Q: A lone tryptophan marks this site on the target, a LisH domain-containing protein from Agaricomycetes.

Target: MAVLPGKSSSDPVDGNLAATYTLIYSFLTKHSHTKAAEALKKSAKDVVVLKDNMEVDGPSLDRIVKEWKTLAPK

Starting minibinder: MEEEEEEEEERWLRRAKRVLYAMARKNKHLRDVIDALFETGELREAGPEVLVALMRVIARSVGVGEELREQVEELEAAARRILARRARRRRR

Folding the sequences together gives this model.
């Protein structure tokens, strides 16, 4: 029986992508970009299963955009 | 006129798209996701702030070098000009 070492059970890159896709999905859905949100869900299914009304850990993309809009370089 | 502004915004969108793909150069799954998002057509009609949000979150996720970071900053500055122009048109 060939069993991989436990370190590969959760790749860091896949974890970052799962969180990233979740943030993007929530943002697109919230702003009524439904076709884009469903396309993301379908394409991302190998990394994360996206569902409606998911709770999002950390700052939302809305907050990121708001902070970007308030930072005006001269 | 109005057609020149639309051409500038289309050029900005094209540049933003290229930067997104450059960030995803080493990640096929991410490139396929970006393809799917643009095929819907909704990103073209969304405001530039949507693509800025995508660029920022993806850049943090995959890590980008100084050159790509500078390109993102240039696109963000241009996006601010587009948003300011759209706000003026709505006030009329």

How do the two meet?

A: Binder helix 2 lies against target Y21, A36 and L40. Helix 3 crosses target T20, I24, F27 and L61, and joins helix 4 around that tryptophan, W68. Every structure and binding outcome here comes from computation, not measurement.

Q: Is the binder's H29P/A46D design predicted to strengthen or weaken binding?

A: Predicted to strengthen it, so this becomes the parent sequence. In helix 2, H29 only grazes the target, whereas P29 nestles against target Y21, S43 and A44. In a loop, D46 turns a faint touch on target H33 into a hydrogen bond. Binder N27 and D32 also gain hydrogen bonds, to target Y21 and S43. Either swap could be responsible.

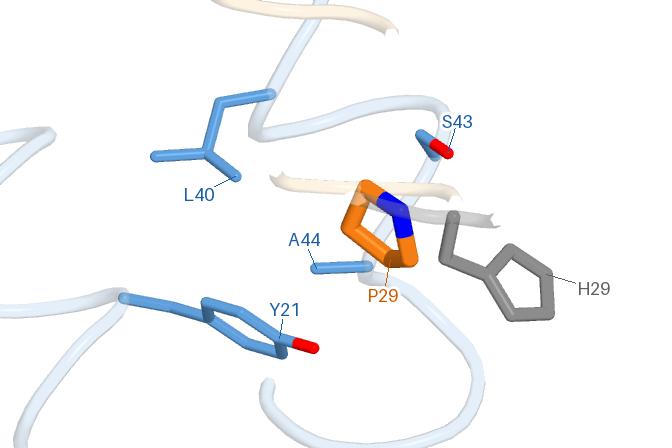
H29P near target Y21, L40, S43 and A44, with the old side chain gray, the new one orange and target residues blue. Each close-up shows one of several predicted models, with close polar atoms joined by dashes; the text counts only contacts that most of the models share.

Q: How does E42A/A79V compare with the parent sequence in affinity?

A: It is predicted to fall short. Loop residue E42 touches target H33 and hydrogen-bonds to the backbone of target K35, which alanine's side chain cannot do. In helix 4, valine loses the contact A79 has with target W68.

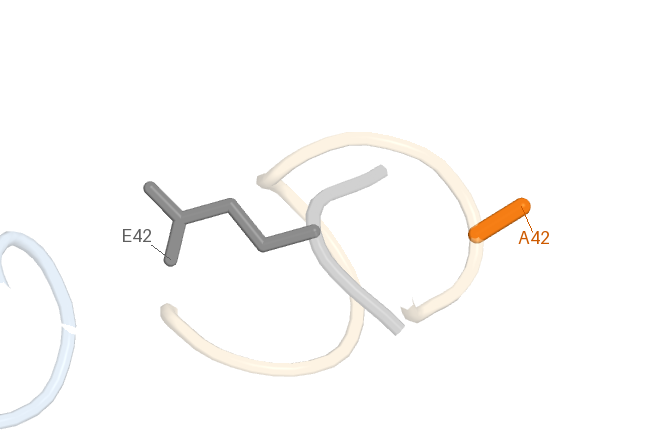
E42A, with no target residue near enough to draw.

Q: Which direction does binding move with A36L/L43Q?

A: Downward, by prediction. Binder position 36, in helix 2, meets target A36 either way, but neighboring binder D32, V33 and T40 lose contacts, perhaps because leucine crowds them. Loop residue 43 loses its faint touch on target H33.

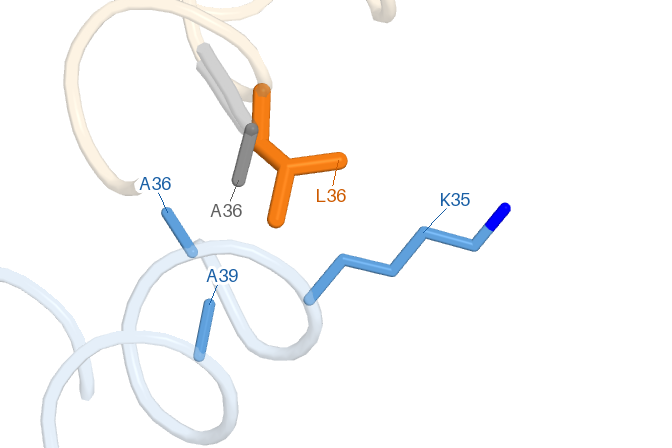
A36L beside target K35, A36 and A39.

Q: Is M1S/V33M expected to strengthen or weaken binding?

A: Expected to strengthen it, and both swaps join the parent sequence. In helix 2, methionine keeps valine's contacts with target A36 and L40 and also reaches target L28, plausibly filling a hydrophobic recess. Position 1 has no lasting target contact, so M33 is the likelier cause, though it is not tested alone.

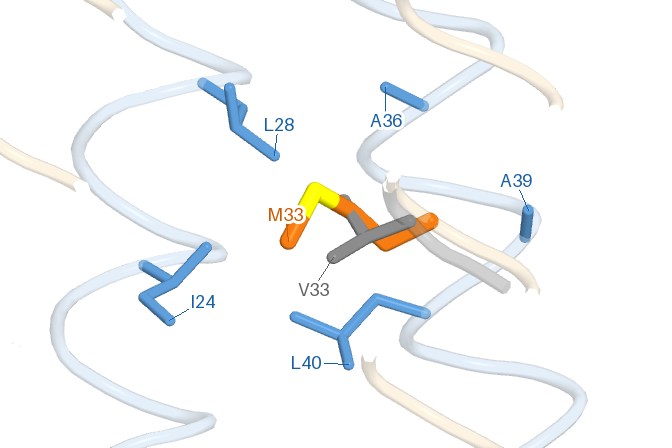
V33M among target I24, L28, A36, A39 and L40.

Q: How does V52E/R60H compare in affinity?

A: It falls short in the prediction. Both swaps are in helix 3. H60 gains contact with target V13 and W68, but charged E52 gives up valine's nonpolar contact with that tryptophan. Binder E49 also loses its salt bridge to target K69.

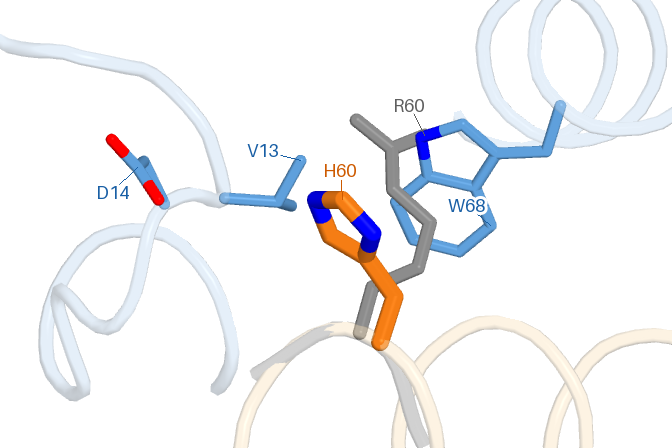
R60H near target V13, D14 and W68.

Q: Which way does binding move with V57A/E76L?

A: Sharply downward, as modeled. In helix 3, V57 touches target I24 and L61, while the smaller alanine keeps only I24. In helix 4, E76 hydrogen-bonds to target W68, whereas leucine cannot and hardly reaches the ring.

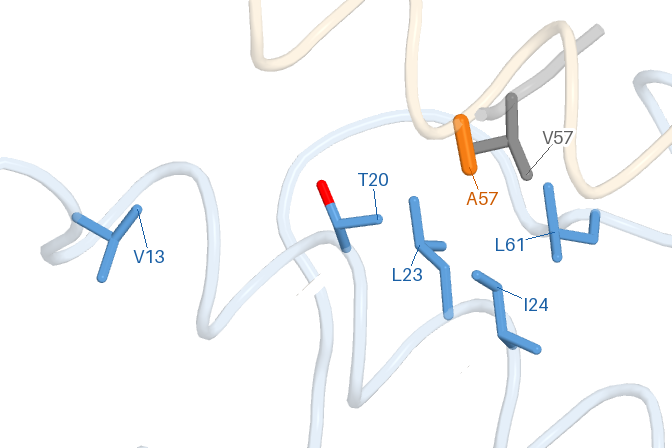
V57A among target V13, T20, L23, I24 and L61.

Q: Is K17R/V50T predicted to strengthen or weaken binding?

A: Neither; predicted binding stays about the same, and the parent sequence is kept. Position 17, in helix 1, has no lasting target contact. In helix 3, threonine resembles valine in shape and rests on target F27 just as valine does.

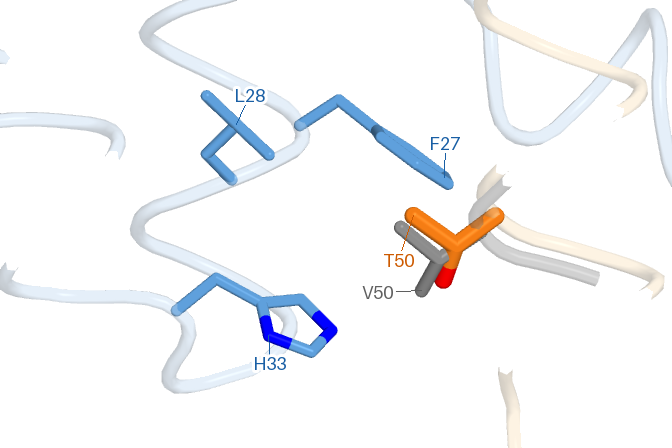
V50T beside target F27, L28 and H33.

Q: How does A36L/L37F compare with the parent sequence?

A: Its predicted affinity is lower. Binder L36 spreads onto target K35 and A39, but F37, next along helix 2, keeps target H33 while losing target A36. Binder D46's hydrogen bond to that histidine also goes. The extra bulk may fit this face poorly.

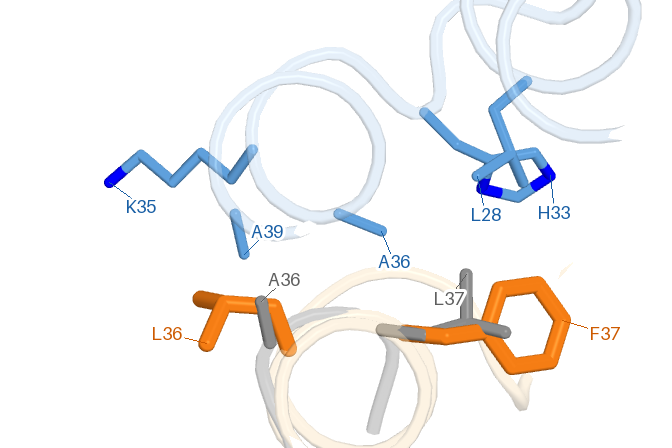
A36L/L37F near target L28, H33, K35, A36 and A39.

Q: Which direction does binding move with L43H/A53E?

A: Far downward, by prediction. In helix 3, A53 sits against target F27 and L61; glutamate keeps only F27, and the binder shifts. A charge probably suits this hydrophobic spot badly, though H43 also loses leucine's slight touch on target H33.

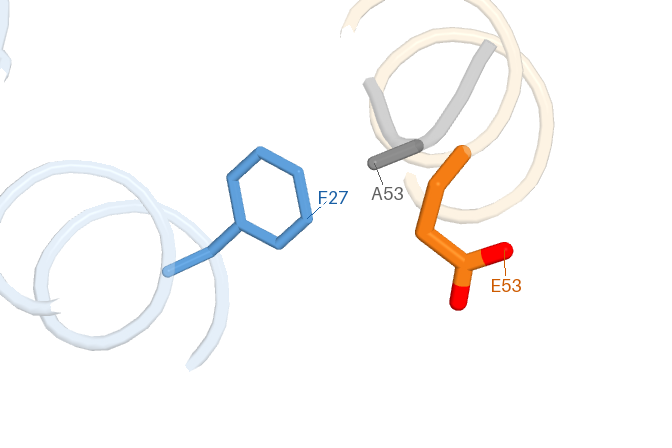
A53E beside target F27.

Q: Is A36G/R60L predicted to strengthen or weaken binding?

A: Predicted to weaken it greatly. Glycine nearly loses contact with target A36 and may loosen helix 2. L60 merely brushes target W68, where arginine has no lasting contact. Hydrogen bonds from binder D46 and E76 to target H33 and W68 disappear.

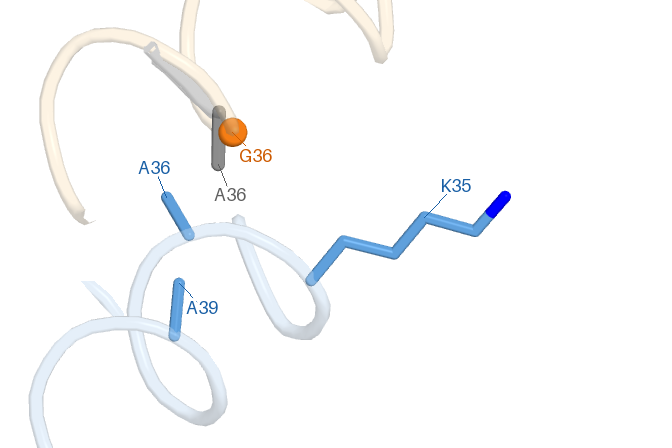
A36G beside target K35, A36 and A39.

Q: How does L37A/V57A compare in affinity?

A: It is expected to fall short. Trimming binder L37 removes its contact with target H33 and most of that with target A36. This time A57 still reaches both target I24 and L61, though presumably with less buried surface than valine.

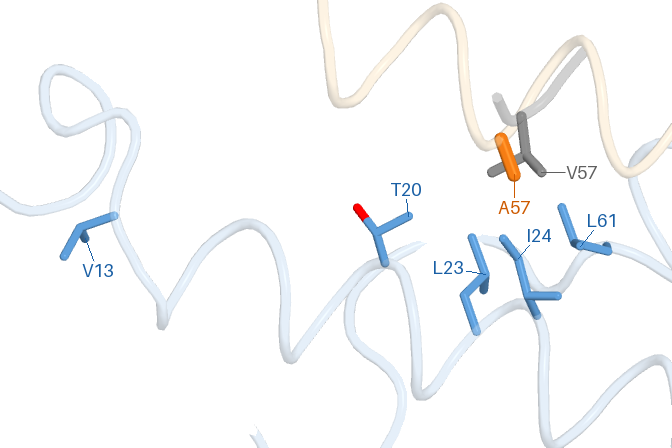
V57A among target V13, T20, L23, I24 and L61.

Q: Which way does binding go with L37Y/R56F?

A: Downward in the model. Y37 keeps leucine's contacts with target H33 and A36. In helix 3, F56 keeps target W68 and adds V65. However, binder A79 leaves the tryptophan and R80 loses its hydrogen bond there, so the new ring may disturb helix 4.

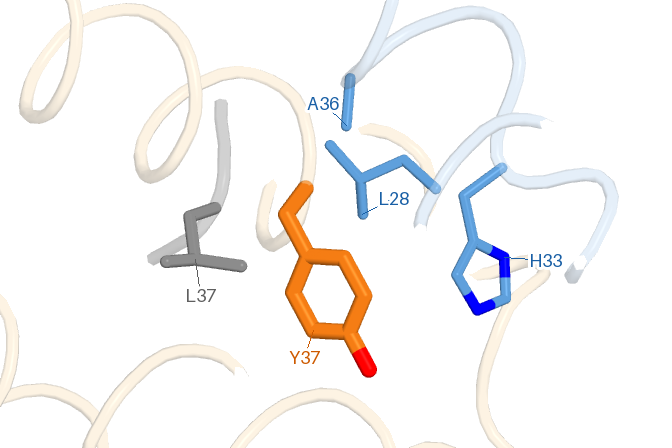
L37Y near target L28, H33 and A36.

Q: Is S61H/R80I expected to strengthen or weaken binding?

A: Expected to weaken it. S61, in helix 3, hydrogen-bonds to target T20, and R80, in helix 4, to the backbone of target W68. Both replacements stay in contact but lose those bonds, suggesting that touching alone is not enough.

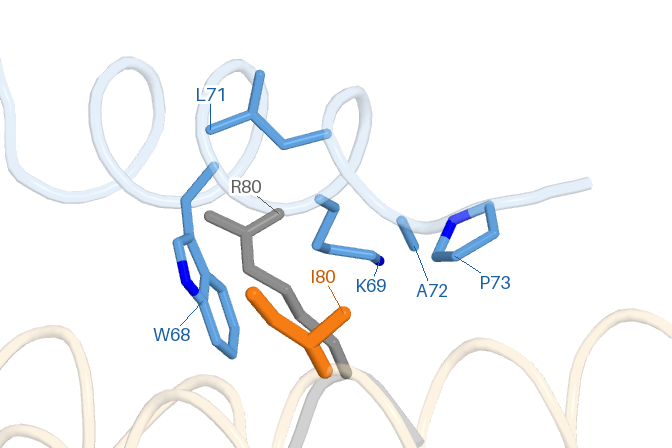
R80I near target W68, K69, L71, A72 and P73.

Q: How does K28W/T40H compare with the parent sequence?

A: It falls far short in predicted affinity. In helix 2, position 28 still skims target S43 and position 40 still meets target K35, so the local contacts do not explain the drop. Elsewhere, binder D46 and E76 lose their hydrogen bonds to target H33 and W68.

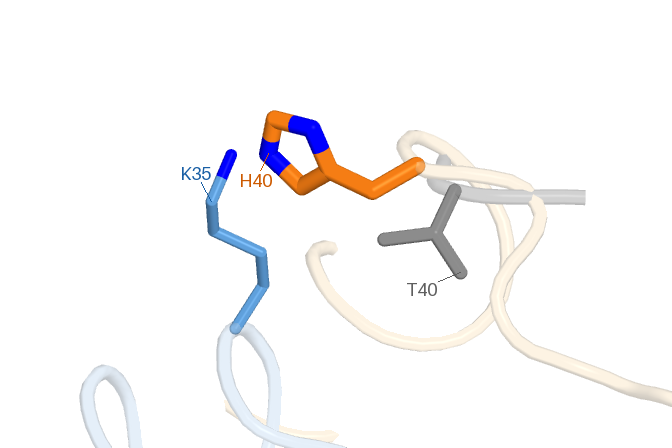
T40H beside target K35.

Q: Which direction does binding move with K28S/L43W?

A: Downward, as computed. S28 and W43 only graze target S43 and H33, as the old residues do. Binder L37 loses that histidine while binder E42 and D46 gain contacts, leaving no clear explanation.

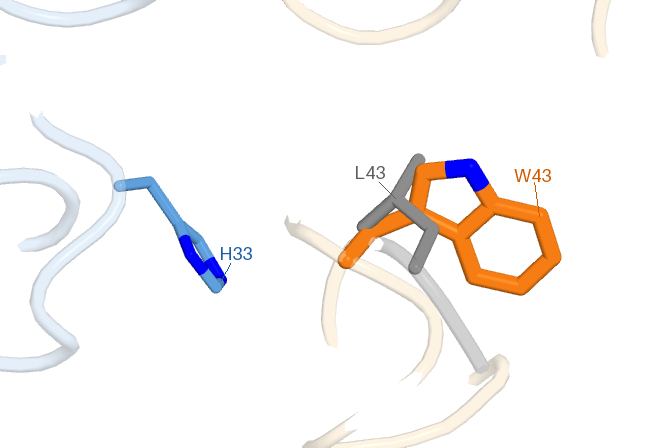
L43W beside target H33.

Q: Is D46Q/R60I predicted to strengthen or weaken binding?

A: Predicted to weaken it. The longer, neutral glutamine trades aspartate's hydrogen bond to target H33 for faint touches on target H31 and H33. I60 adds only a brush with target D14. The lost bond is a plausible cause.

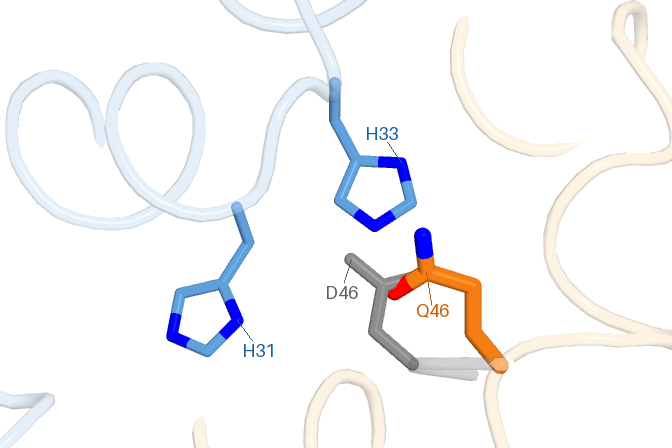
D46Q near target H31 and H33.

Q: How does E49V/R60H compare in affinity?

A: It is predicted to fall short. In helix 3, valine keeps target V65 and reaches W68, but cannot form glutamate's salt bridge with target K69. H60 finds no lasting contact, and binder E76 and R80 lose their hydrogen bonds to the tryptophan.

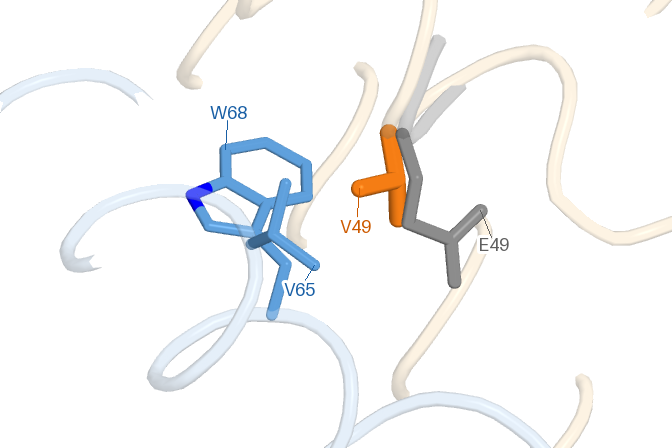
E49V beside target V65 and W68.

Q: Which way does binding move with E49P/A53K?

A: Steeply downward, by prediction, and the binder cannot be placed reliably, so the new contacts are unknown. Proline removes the charge that pairs with target K69 and may distort helix 3. Lysine brings length and charge to where alanine fits against target F27 and L61.

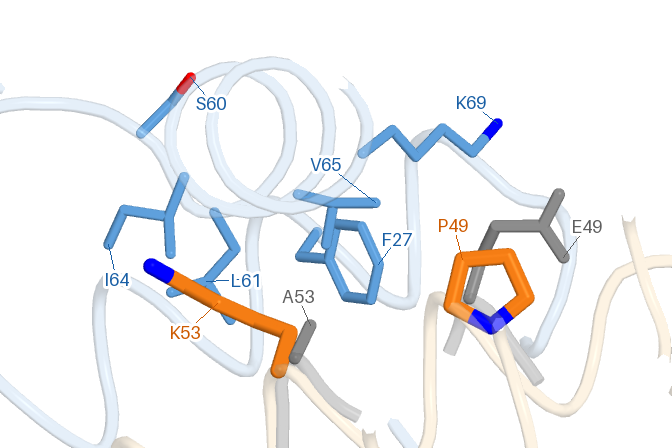
E49P/A53K laid onto the parent sequence's pose, near target F27, S60, L61, I64, V65 and K69.

Q: Is S61R/R80W predicted to strengthen or weaken binding?

A: Predicted to weaken it. R61 keeps a hydrogen bond to target T20 and reaches N16. W80 adds target P73 but loses the bond to target W68's backbone. The binder shifts, pulling its N27 off target Y21, perhaps to accommodate the larger side chains.

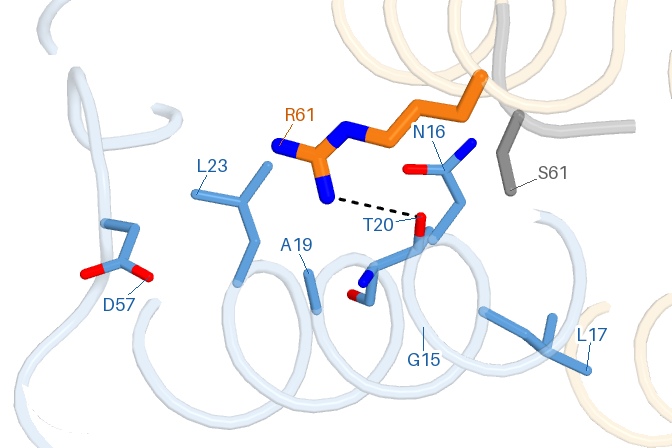
S61R near target G15, N16, L17, A19, T20, L23 and D57.

Q: Which design is best overall?

A: The one carrying M1S/H29P/V33M/A46D. It is predicted to bind far better than the start, with a confidently modeled interface.

Its sequence: SEEEEEEEEERWLRRAKRVLYAMARKNKPLRDMIDALFETGELREDGPEVLVALMRVIARSVGVGEELREQVEELEAAARRILARRARRRRR

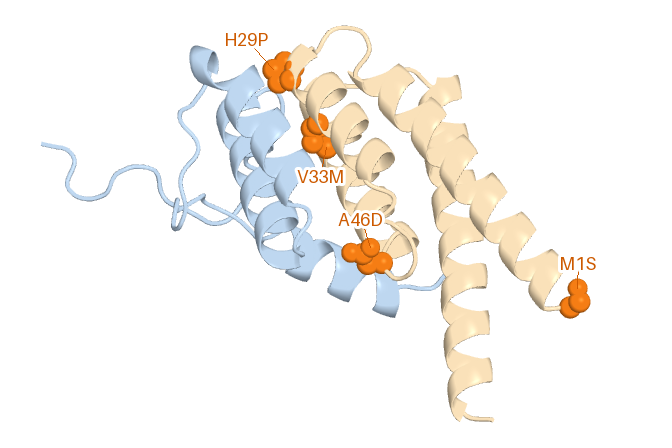
The final complex, with the target pale blue, the binder pale orange and side chains that differ from the start as orange spheres.

Q: What does this target want from a binder?

A: Because the swaps come in pairs, preferences at single positions are inferences. The predictions favor a fitted nonpolar center: binder M33 reaching target L28 and L40, small A36 and medium-sized L37 against target A36, and compact A53 and V57 on the patch formed by target I24, F27 and L61. Binder P29 suits target Y21, and either valine or threonine at 50 suits target F27.

Around that center they favor polar partners: binder D46 for target H33, E49 for target K69, and S61 for target T20. Target W68 appears best served by nonpolar contact from binder V52 and A79 together with hydrogen bonds from binder E76 and R80.

On the binder, the predictions argue against charge at 52 or 53, glycine or leucine at 36, aromatic rings at 37, shrinking 37 or 57, and trading hydrogen bonds or the salt bridge for extra bulk or nonpolar contact.